The target is copper resistance protein B from Acinetobacter; the stretch used here may be only one domain of it. The binder is a minibinder of 87 residues. Every structure and outcome below was computed, not measured, so experiments might tell a different story.

Target: MQQCLISDFWDAQIGARYRSEKVELNDHRKDTEENVDAVIGLHGMAPYFFETDAYLYAGEDNYAGFSLETERDFLITQKLIIQPYLELDAIFSDDSKYAKKTGLSSATAGFETRYEISKKIMPYIDIAYEYSKGNDETSWQIESNSEKGWLYGAGVRFRF
Starting design: GSYTEVFVIGPEDQADVAKTFGDAVFNALAENVDPKNVVVVNVFRKDGDDYVPVSQSVFGDDDDDDDAERLVRRARRRARRALRRLR

Folding the sequences together gives this model.
Amino acid sequence: MQQCLISDFWDAQIGARYRSEKVELNDHRKDTEENVDAVIGLHGMAPYFFETDAYLYAGEDNYAGFSLETERDFLITQKLIIQPYLELDAIFSDDSKYAKKTGLSSATAGFETRYEISKKIMPYIDIAYEYSKGNDETSWQIESNSEKGWLYGAGVRFRF
Amino acid sequence: GSYTEVFVIGPEDQADVAKTFGDAVFNALAENVDPKNVVVVNVFRKDGDDYVPVSQSVFGDDDDDDDAERLVRRARRRARRALRRLR
């Protein structure tokens, strides 16, 4: 991907995205749908020092979409960090076999809390609320309902 | 839903060591964590000023592809954010 500096706070980006999705055919066999999208986007610093990425996608089967991601680290102590974050995805059109519904396709808001035991090891937890609009009805799939709920995670980052 | 995640970030010249460590962690988690808790282990290596993926291992309900695939996509986004913060 190529990147060009537009301003002190924003960079432009261009590239490609590969997507691979498993699908169930009408005869109950599974298949994989693979797509490549052209991507343009902006990366920079939004108000209140939130690091933000916004992307536009265009791909096969009349796919057009948008994504927004934003996050910021808050140092509670020198070793305890809380990162609120927000992720949004919207689809303007999608004519693929397993198209998702247009509009706000998904949204996730949450925070990751991590503790820096050392530069080499950093445990963390993640608590988030997520929304998904669901899949559209096509010749290959039935329409699905929207889903929302809490997501809980725990992890560790190891760095050599 | 719930998940367990490990990031392994190795130096440029030790991708095989980082992958071996990641595989060992993955096997231990897969043997000890309830399959309802999706386990993801991501291994990256340094490549100049960037970080590139080496491997990704996922354990969970394999027959529930939609939930696992969604968690993997979220894990990739989280990895990108984490790698951006490495300096």
């Amino acid at each position: 991907m190529q990147q060009c500096l537009i301003s002190d706070f924003w960079d432009a980006q261009i590239g490609a995205r590969y997507r691979s999705e498993k699908v169930e055919l009408n005869d109950h066999r599974k298949d994989t749908e693979e797509n490549v999208d052209a991507v343009i986007g902006l990366h920079g610093m939004a108000p209140y020092f939130f690091e933000t990425d916004a992307y536009l996608y265009a791909g096969e089967d009349n796919y057009a979409g948008f994504s927004l991601e934003t996050e910021r680290d808050f140092l509670i102590t020198q070793k305890l960090i809380i990162q609120p974050y927000l992720e949004l995805d919207a689809i303007f059109s999608d004519d693929s076999k397993y198209a998702k519904k247009t509009g706000l396709s998904s949204a996730t808001a949450g925070f990751e809390t991590r503790y820096e035991i050392s530069k080499k090891i950093m445990p963390y937890i993640d608590i988030a609320y997520e929304y998904s609009k669901g899949n559209d009805e096509t010749s290959w799939q039935i329409e699905s309902n929207s889903e929302k709920g809490w997501l809980y995670g725990a992890g560790v980052r190891f760095r050599f | 839903g719930s998940y367990t995640e490990v990031f392994v970030i190795g130096p440029e010249d030790q991708a095989d060591v980082a992958k071996t460590f990641g595989d060992a962690v993955f096997n231990a988690l897969a043997e000890n964590v309830d399959p309802k808790n999706v386990v993801v282990v991501n291994v990256f290596r340094k490549d100049g000023d960037d970080y590139v993926p080496v491997s990704q291992s996922v354990f969970g309900d394999d027959d529930d592809d939609d939930d696992a695939e969604r968690l993997v996509r979220r894990a990739r986004r989280r990895a990108r954010r984490a790698l951006r913060r490495l300096r």

In the predicted complex, the starting design touched the target with one strand and two helices. Its first strand, residues 1 to 9, lay alongside the target strand running from W150 to F160, and the two were joined by backbone hydrogen bonds. Between those bonds, the binder's Y3 reached the target's D126, L151 and Y152, while V6 and V8 met F158 and F160. A18 and F21, on the first helix, covered the same two phenylalanines. The second helix carried a row of arginines (R70, R77, R78, R81, R84, R85) across a strongly acidic face of the target that includes E51, D53, E69, E71, E87, D89, E112, D126, E130 and E147. This design was the first baseline.

## Mutant 1: F7I and I9E

With F7I and I9E, the design ranked level with the baseline in the predictions, so the baseline stayed as it was. Both positions lie on the binder's first strand. F7 paired through its backbone with the target's V156 and F158 and packed against R157, and I7 kept all of this. I9 had packed on R157 and R159; E9 kept the backbone pairing with F158 and F160, lost R157, and formed a salt bridge with R159. That new charge pair may have offset the lost packing.

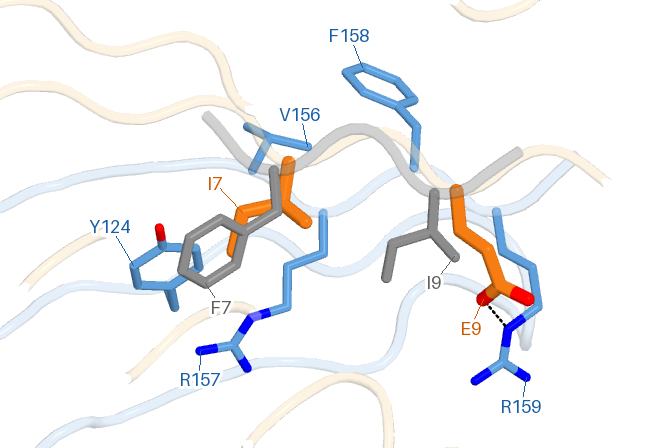
F7I and I9E beside the target's Y124, V156, R157, F158 and R159, with old side chains gray, new ones orange and target residues blue. Dashes in these pictures mark polar contacts in a single prediction; the text goes by what most predictions agree on, which may be fewer bonds.

## Mutant 2: Y3P and R84E

Combining Y3P on the strand with R84E on the second helix gave a far poorer predicted binder, and neither mutation was kept. Y3 had hydrogen-bonded to the target's D126, packed on D126, L151, Y152 and G153, and paired with Y152 and A154. R84 had formed salt bridges with E51, D53 and E71. Neither new residue could be placed with confidence, so their contacts cannot be compared. Either change might have done harm: proline has no backbone NH to offer a neighboring strand, and glutamate brings negative charge to an acidic patch.

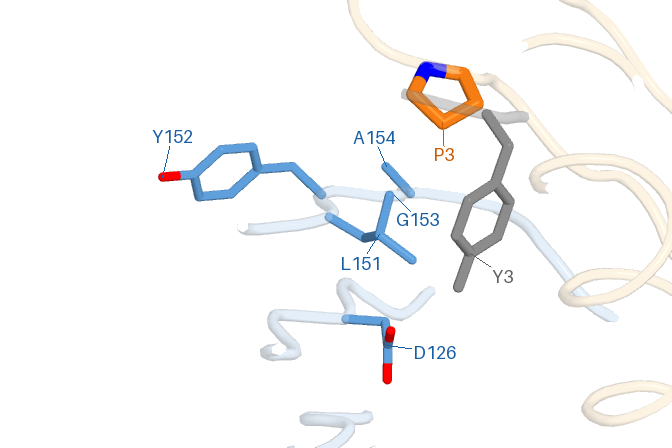
Y3P beside the target's D126, L151, Y152, G153 and A154.

## Mutant 3: R70E and R74Y

The pair R70E and R74Y, both on the second helix, ranked lower in the predictions, and the starting design remained the baseline. R70 had bridged the target's E130 and E147, whereas E70 held no lasting contact. Y74 did more than R74, which had only packed on L151: it kept that packing, added packing on D126, and hydrogen-bonded to Y85 and D126. Since position 74 gained contacts, the reversed charge at 70 is the likelier cause, though the two were not separated.

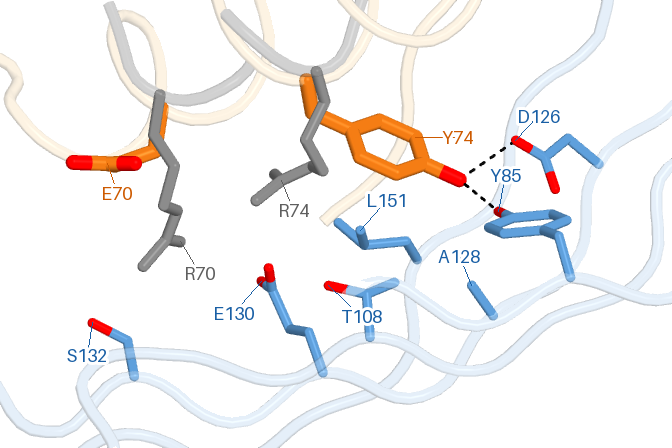
R74Y and R70E beside the target's Y85, T108, D126, A128, E130, S132 and L151.

## Mutant 4: D66E and R84Y

D66E and R84Y together left the predicted ranking essentially unchanged, and the baseline stood. Neither D66 nor E66 had a steady contact. At 84 the salt bridges to the target's E51, D53 and E71 disappeared, and Y84 instead packed on H43 and hydrogen-bonded to it. Nearby, the binder's R81 gained salt bridges with D53 and E69 while giving up E87. This shift by a neighboring arginine may have made up for the charge lost at 84.

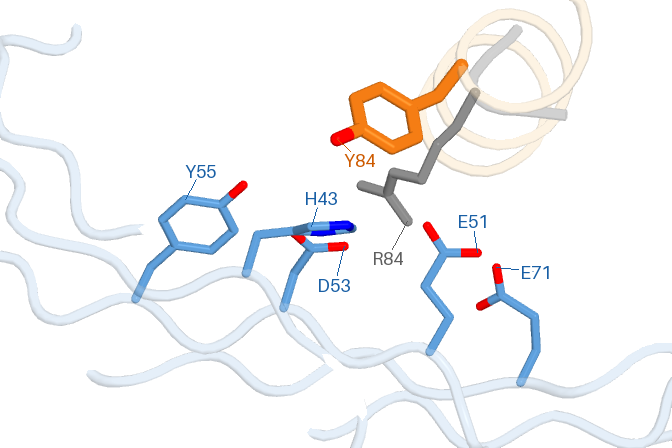
R84Y beside the target's H43, E51, D53, Y55 and E71.

## Mutant 5: G1M and R74H

Carrying G1M and R74H, this mutant was a better predicted binder than the starting design and became the new baseline, with both mutations carried forward. G1 had offered only backbone bonds to the target's W150 and Y152; M1 kept the one to Y152 and laid its side chain on L151. H74 still packed on L151, as R74 had, and added packing on Y85 and hydrogen bonds to Y85 and D126. Y3 lost its packing on D126 and L151. Methionine probably helped by giving L151 a greasy partner, but the pair was tested only together.

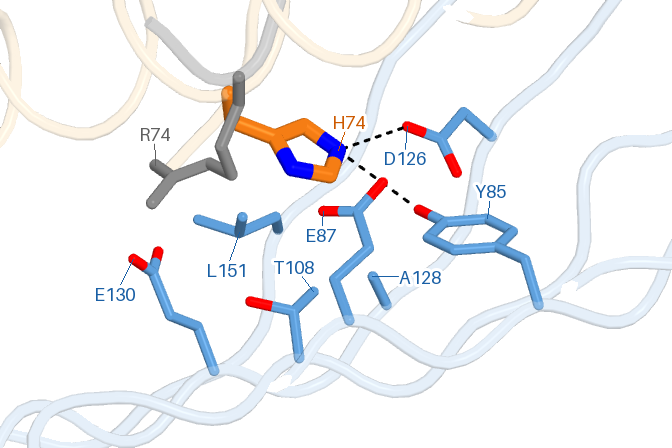
R74H beside the target's Y85, E87, T108, D126, A128, E130 and L151.

## Mutant 6: R70K and R81H

R70K and R81H brought no real change in predicted ranking, and the baseline was retained. K70 kept the salt bridge with the target's E147, lost the one with E130, and hydrogen-bonded to S132. R81 had bridged D53, E69 and E71; H81 hydrogen-bonded to E69 and E71 and packed on both. Each replacement could still make polar contacts with the acidic face, which may be why little was lost.

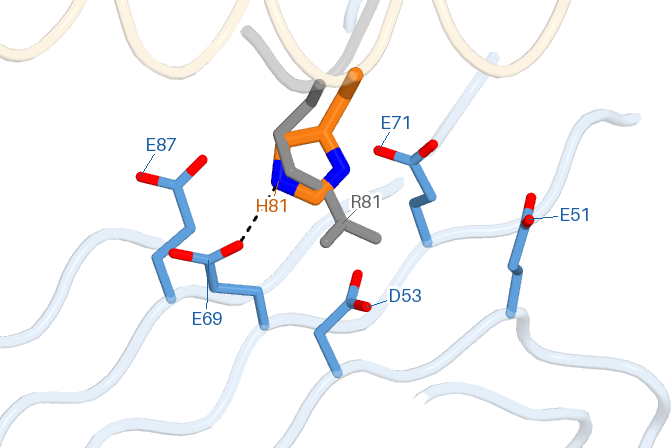
R81H beside the target's E51, D53, E69, E71 and E87.

## Mutant 7: R78N and A82S

Once R78N and A82S were introduced, the design became a poorer predicted binder, and the baseline did not move. R78 had hydrogen-bonded to the target's Q83, packed on Y85, and bridged E87 and E112. N78, shorter and uncharged, only grazed Y85 and D126. S82 gained a hydrogen bond to R157, where A82 had made slight contact. The binder's R77 also lost its hold on E69. The missing charge at 78 is the most plausible reason.

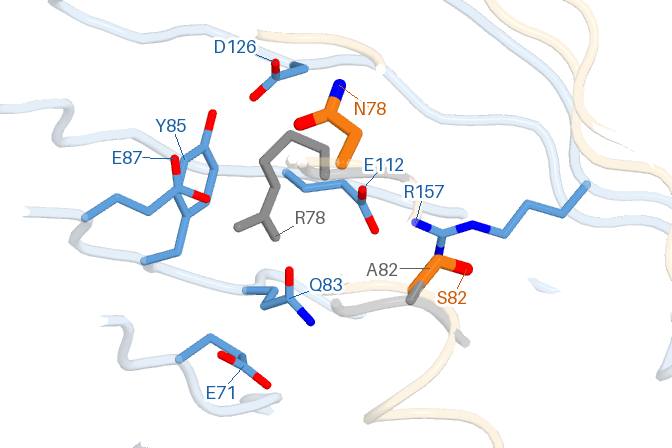
R78N and A82S beside the target's E71, Q83, Y85, E87, E112, D126 and R157.

## Mutant 8: Y3S and L71F

Y3S with L71F made a far poorer predicted binder, so the baseline was kept. S3 preserved the backbone pairing with the target's Y152 and A154 but lost the hydrogen bond to D126 and the packing on Y152 and G153. F71 held on to L151, as L71 had, and added Y152. M1 lost both its packing on L151 and its pairing with Y152. The loss of the large aromatic ring at position 3 is the likelier cause, although L71F was present too.

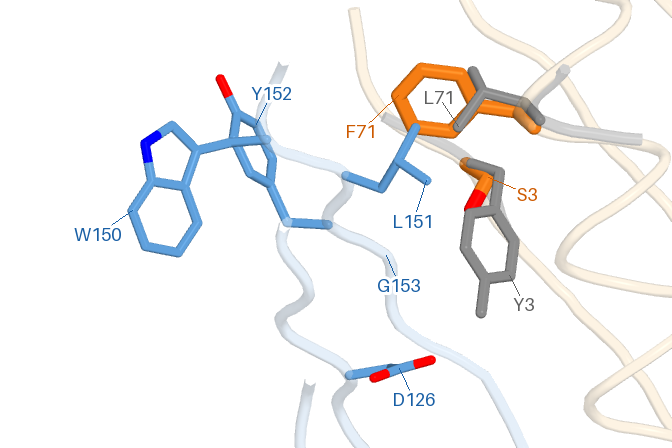
Y3S and L71F beside the target's D126, W150, L151, Y152 and G153.

## Mutant 9: R77Y and R78L

The double mutant R77Y and R78L ranked lower in the predictions, leaving the baseline unchanged. R77 had bridged the target's E69, E87 and D89; Y77 packed on Y85 and E87 instead. L78 packed on Y85 and D126 but gave up the salt bridges to E87 and E112. Two positive charges left an acidic surface at once, which probably cost more than the new packing returned.

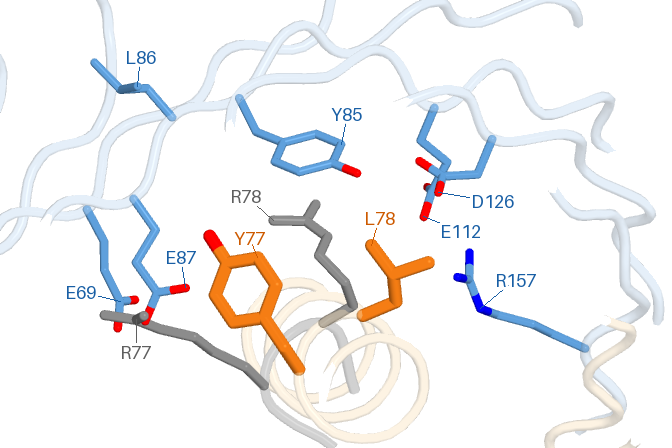
R78L and R77Y beside the target's E69, Y85, L86, E87, E112, D126 and R157.

## Mutant 10: A18K and R73Q

A18K and R73Q yielded a far poorer predicted binder, and neither was adopted. A18, on the first helix, had packed on the target's F160; K18 found no steady partner. Position 73 had none before or after. On the second helix, R77 lost its contacts with E69 and D89. A long charged side chain suits a phenylalanine-lined spot badly, so A18K is the more likely culprit.

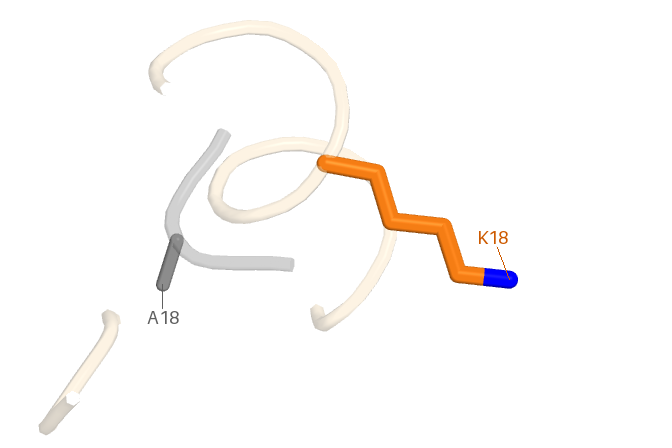
A18K, with the old binder laid onto the new pose and no target residue close enough to be drawn.

## Mutant 11: R77Y and R85L

Here R77Y returned, now alongside R85L, and the predicted ranking matched the baseline, which stayed in place. Y77 packed on the target's E69, Y85 and E87. R85 had bridged E71 and E112 while sitting close to the like-charged R114 and R157; L85 merely packed on E71. Relief from that repulsion may have softened the loss of charge. The result also suggests that R78L, rather than R77Y, did most of the damage in mutant 9.

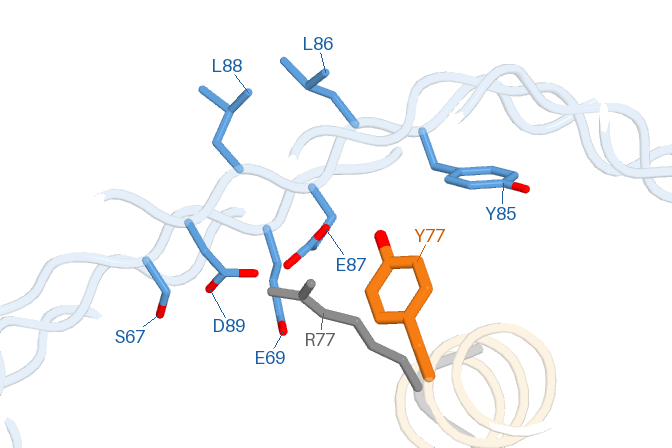
R77Y beside the target's S67, E69, Y85, L86, E87, L88 and D89.

## Mutant 12: E5V and R77I

With E5V and R77I in place, the design was a poorer predicted binder, and the baseline held. V5 kept the backbone pairing with the target's A154 and V156, and its own backbone bonded to Y124, which E5 had also reached. I77 packed on E87 alone, losing E69 and D89. Isoleucine has neither arginine's charge nor the broad ring of Y77, so R77I may be the weaker half, but the pair leaves this open.

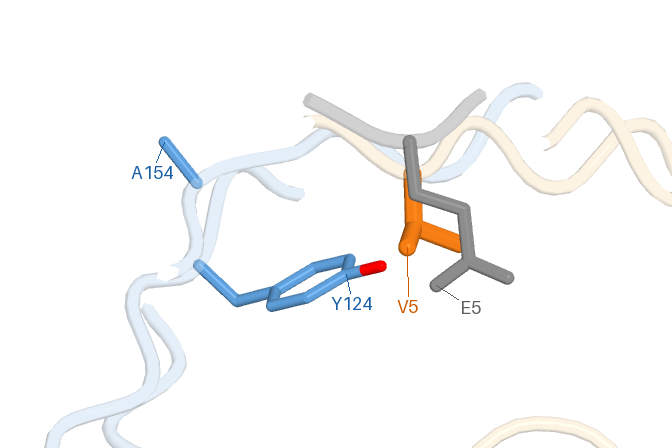
E5V beside the target's Y124 and A154.

## Mutant 13: V8D and R77M

V8D and R77M produced a far poorer predicted binder, and the baseline was not replaced. V8 had lain lightly against the target's F158 and F160, while D8 had no steady contact. M77 only grazed Y85 and E87, without any of R77's salt bridges. The whole binder shifted: M1 lost its contacts, and V38 and V40 paired with A154 instead. A negative charge facing two phenylalanines probably contributed, though R77M could have as well.

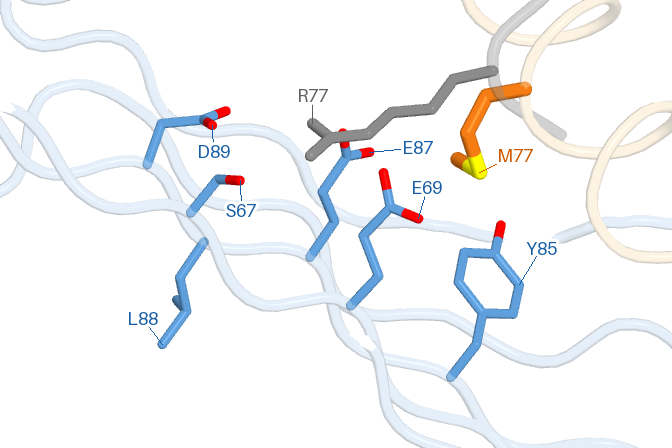
R77M beside the target's S67, E69, Y85, E87, L88 and D89.

## Mutant 14: G10A and H74R

G10A and H74R, the latter restoring the original arginine, ranked on a par with the baseline, which was left alone. A10 brushed the target's F160 just as G10 had. R74 hydrogen-bonded to Y85, bridged D126 and packed on L151, replacing most of what H74 did. Arginine's fit beside D126 hints that G1M may have supplied much of the gain in mutant 5.

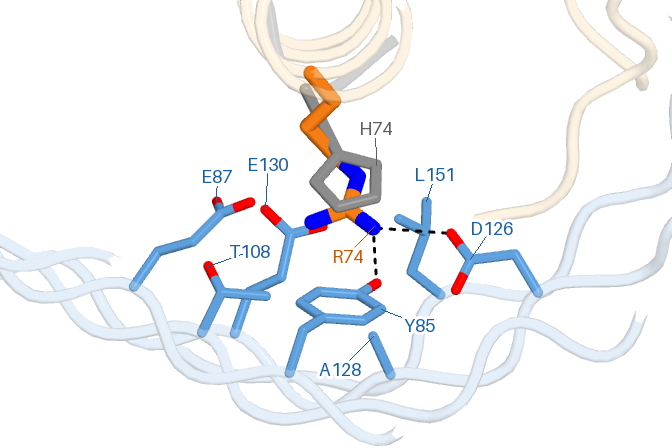
H74R beside the target's Y85, E87, T108, D126, A128, E130 and L151.

## Mutant 15: R78K and L86W

No clear difference in predicted ranking followed from R78K and L86W, and the baseline remained. K78 exchanged the target's Q83, Y85 and E87 for D126, and kept the salt bridge with E112. W86 spread over K119, K120, M122, R157, F158 and R159, where L86 had only brushed R159. Yet R81 lost its salt bridges with D53 and E71, which may explain why the added packing brought no net gain.

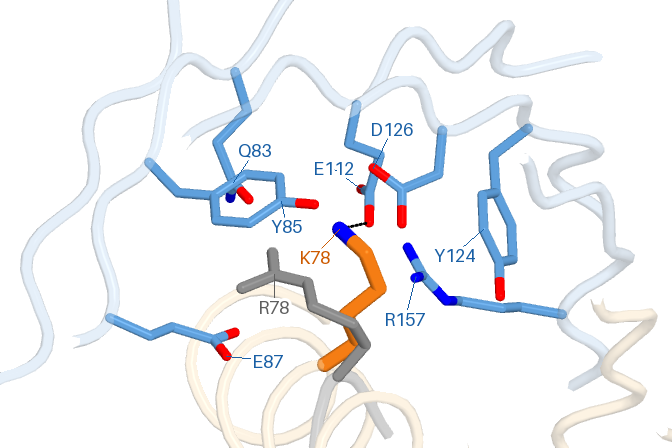
R78K beside the target's Q83, Y85, E87, E112, Y124, D126 and R157.

## Mutant 16: R73N and H74K

R73N and H74K also came out even with the baseline in the predictions, so nothing was carried forward. N73, like R73, touched nothing steadily. K74 bridged the target's E87 and E130, hydrogen-bonded to T108 and packed on L151, in place of H74's contacts with Y85 and D126. A positive charge evidently has several acidic partners within reach here.

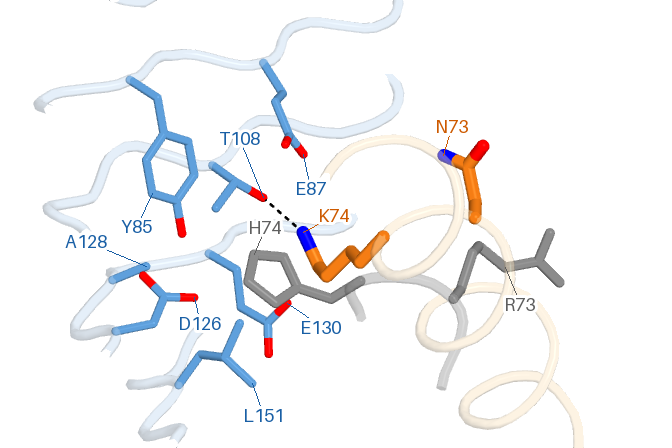
H74K and R73N beside the target's Y85, E87, T108, D126, A128, E130 and L151.

## Mutant 17: E5P and I9F

E5P and I9F gave a better predicted binder than the baseline, and both were carried forward. P5 gave up the hydrogen bond to the target's Y124 and the pairing with A154, but kept the pairing with V156 and packed on Y124 and G155. F9 retained its backbone bonds to F158 and F160 and packed on both R157 and R159, where I9 had reached only R159. The extra nonpolar and aromatic surface probably helped, but the two contributions cannot be separated.

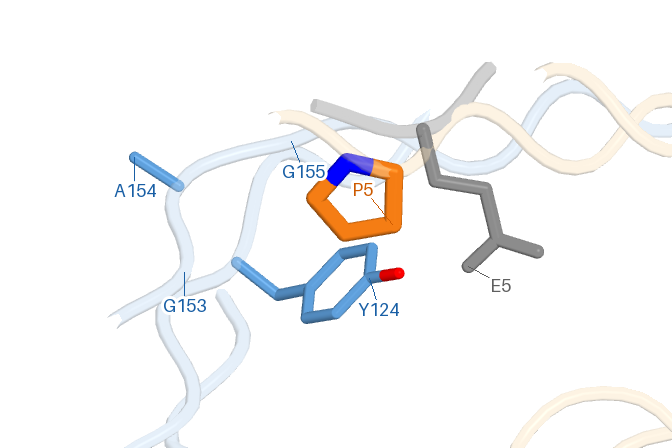
E5P beside the target's Y124, G153, A154 and G155.

## The final design

The last mutant was the best overall. It carries G1M, E5P, I9F and R74H, and is a far better predicted binder than the starting design.

Final design: MSYTPVFVFGPEDQADVAKTFGDAVFNALAENVDPKNVVVVNVFRKDGDDYVPVSQSVFGDDDDDDDAERLVRHARRRARRALRRLR

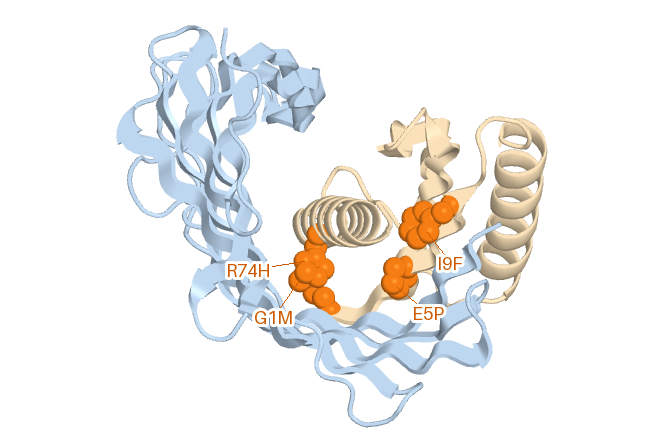
The whole final complex, with the target pale blue, the binder pale orange and the side chains that differ from the start shown as orange spheres.

## What this target wants from a binder

The predictions favor a binder strand that pairs with the target's W150 to F160 strand and fills the gaps with nonpolar or aromatic side chains. Position 3 appears to want tyrosine: proline and serine both accompanied large losses. Methionine at 1, proline at 5 and phenylalanine at 9 belonged to the improved designs, though always in pairs. Position 8 should probably stay nonpolar and 18 small and uncharged, because both face F160.

On the second helix, the predictions favor positive charge against the acidic face. Position 70 accepted arginine or lysine, while glutamate there came with a loss. Position 78 also accepted either, but asparagine and leucine accompanied poorer results. Position 74 worked with histidine, arginine or lysine. At 77, arginine is the safest choice; tyrosine was tolerated once, while isoleucine and methionine appeared only in poorer mutants. Positions 81, 84 and 85 each absorbed the loss of an arginine, presumably because their neighbors still covered the acids.

What to avoid, on this evidence, is negative charge beside the target's acids or phenylalanines, and removing several arginines from the helix at once.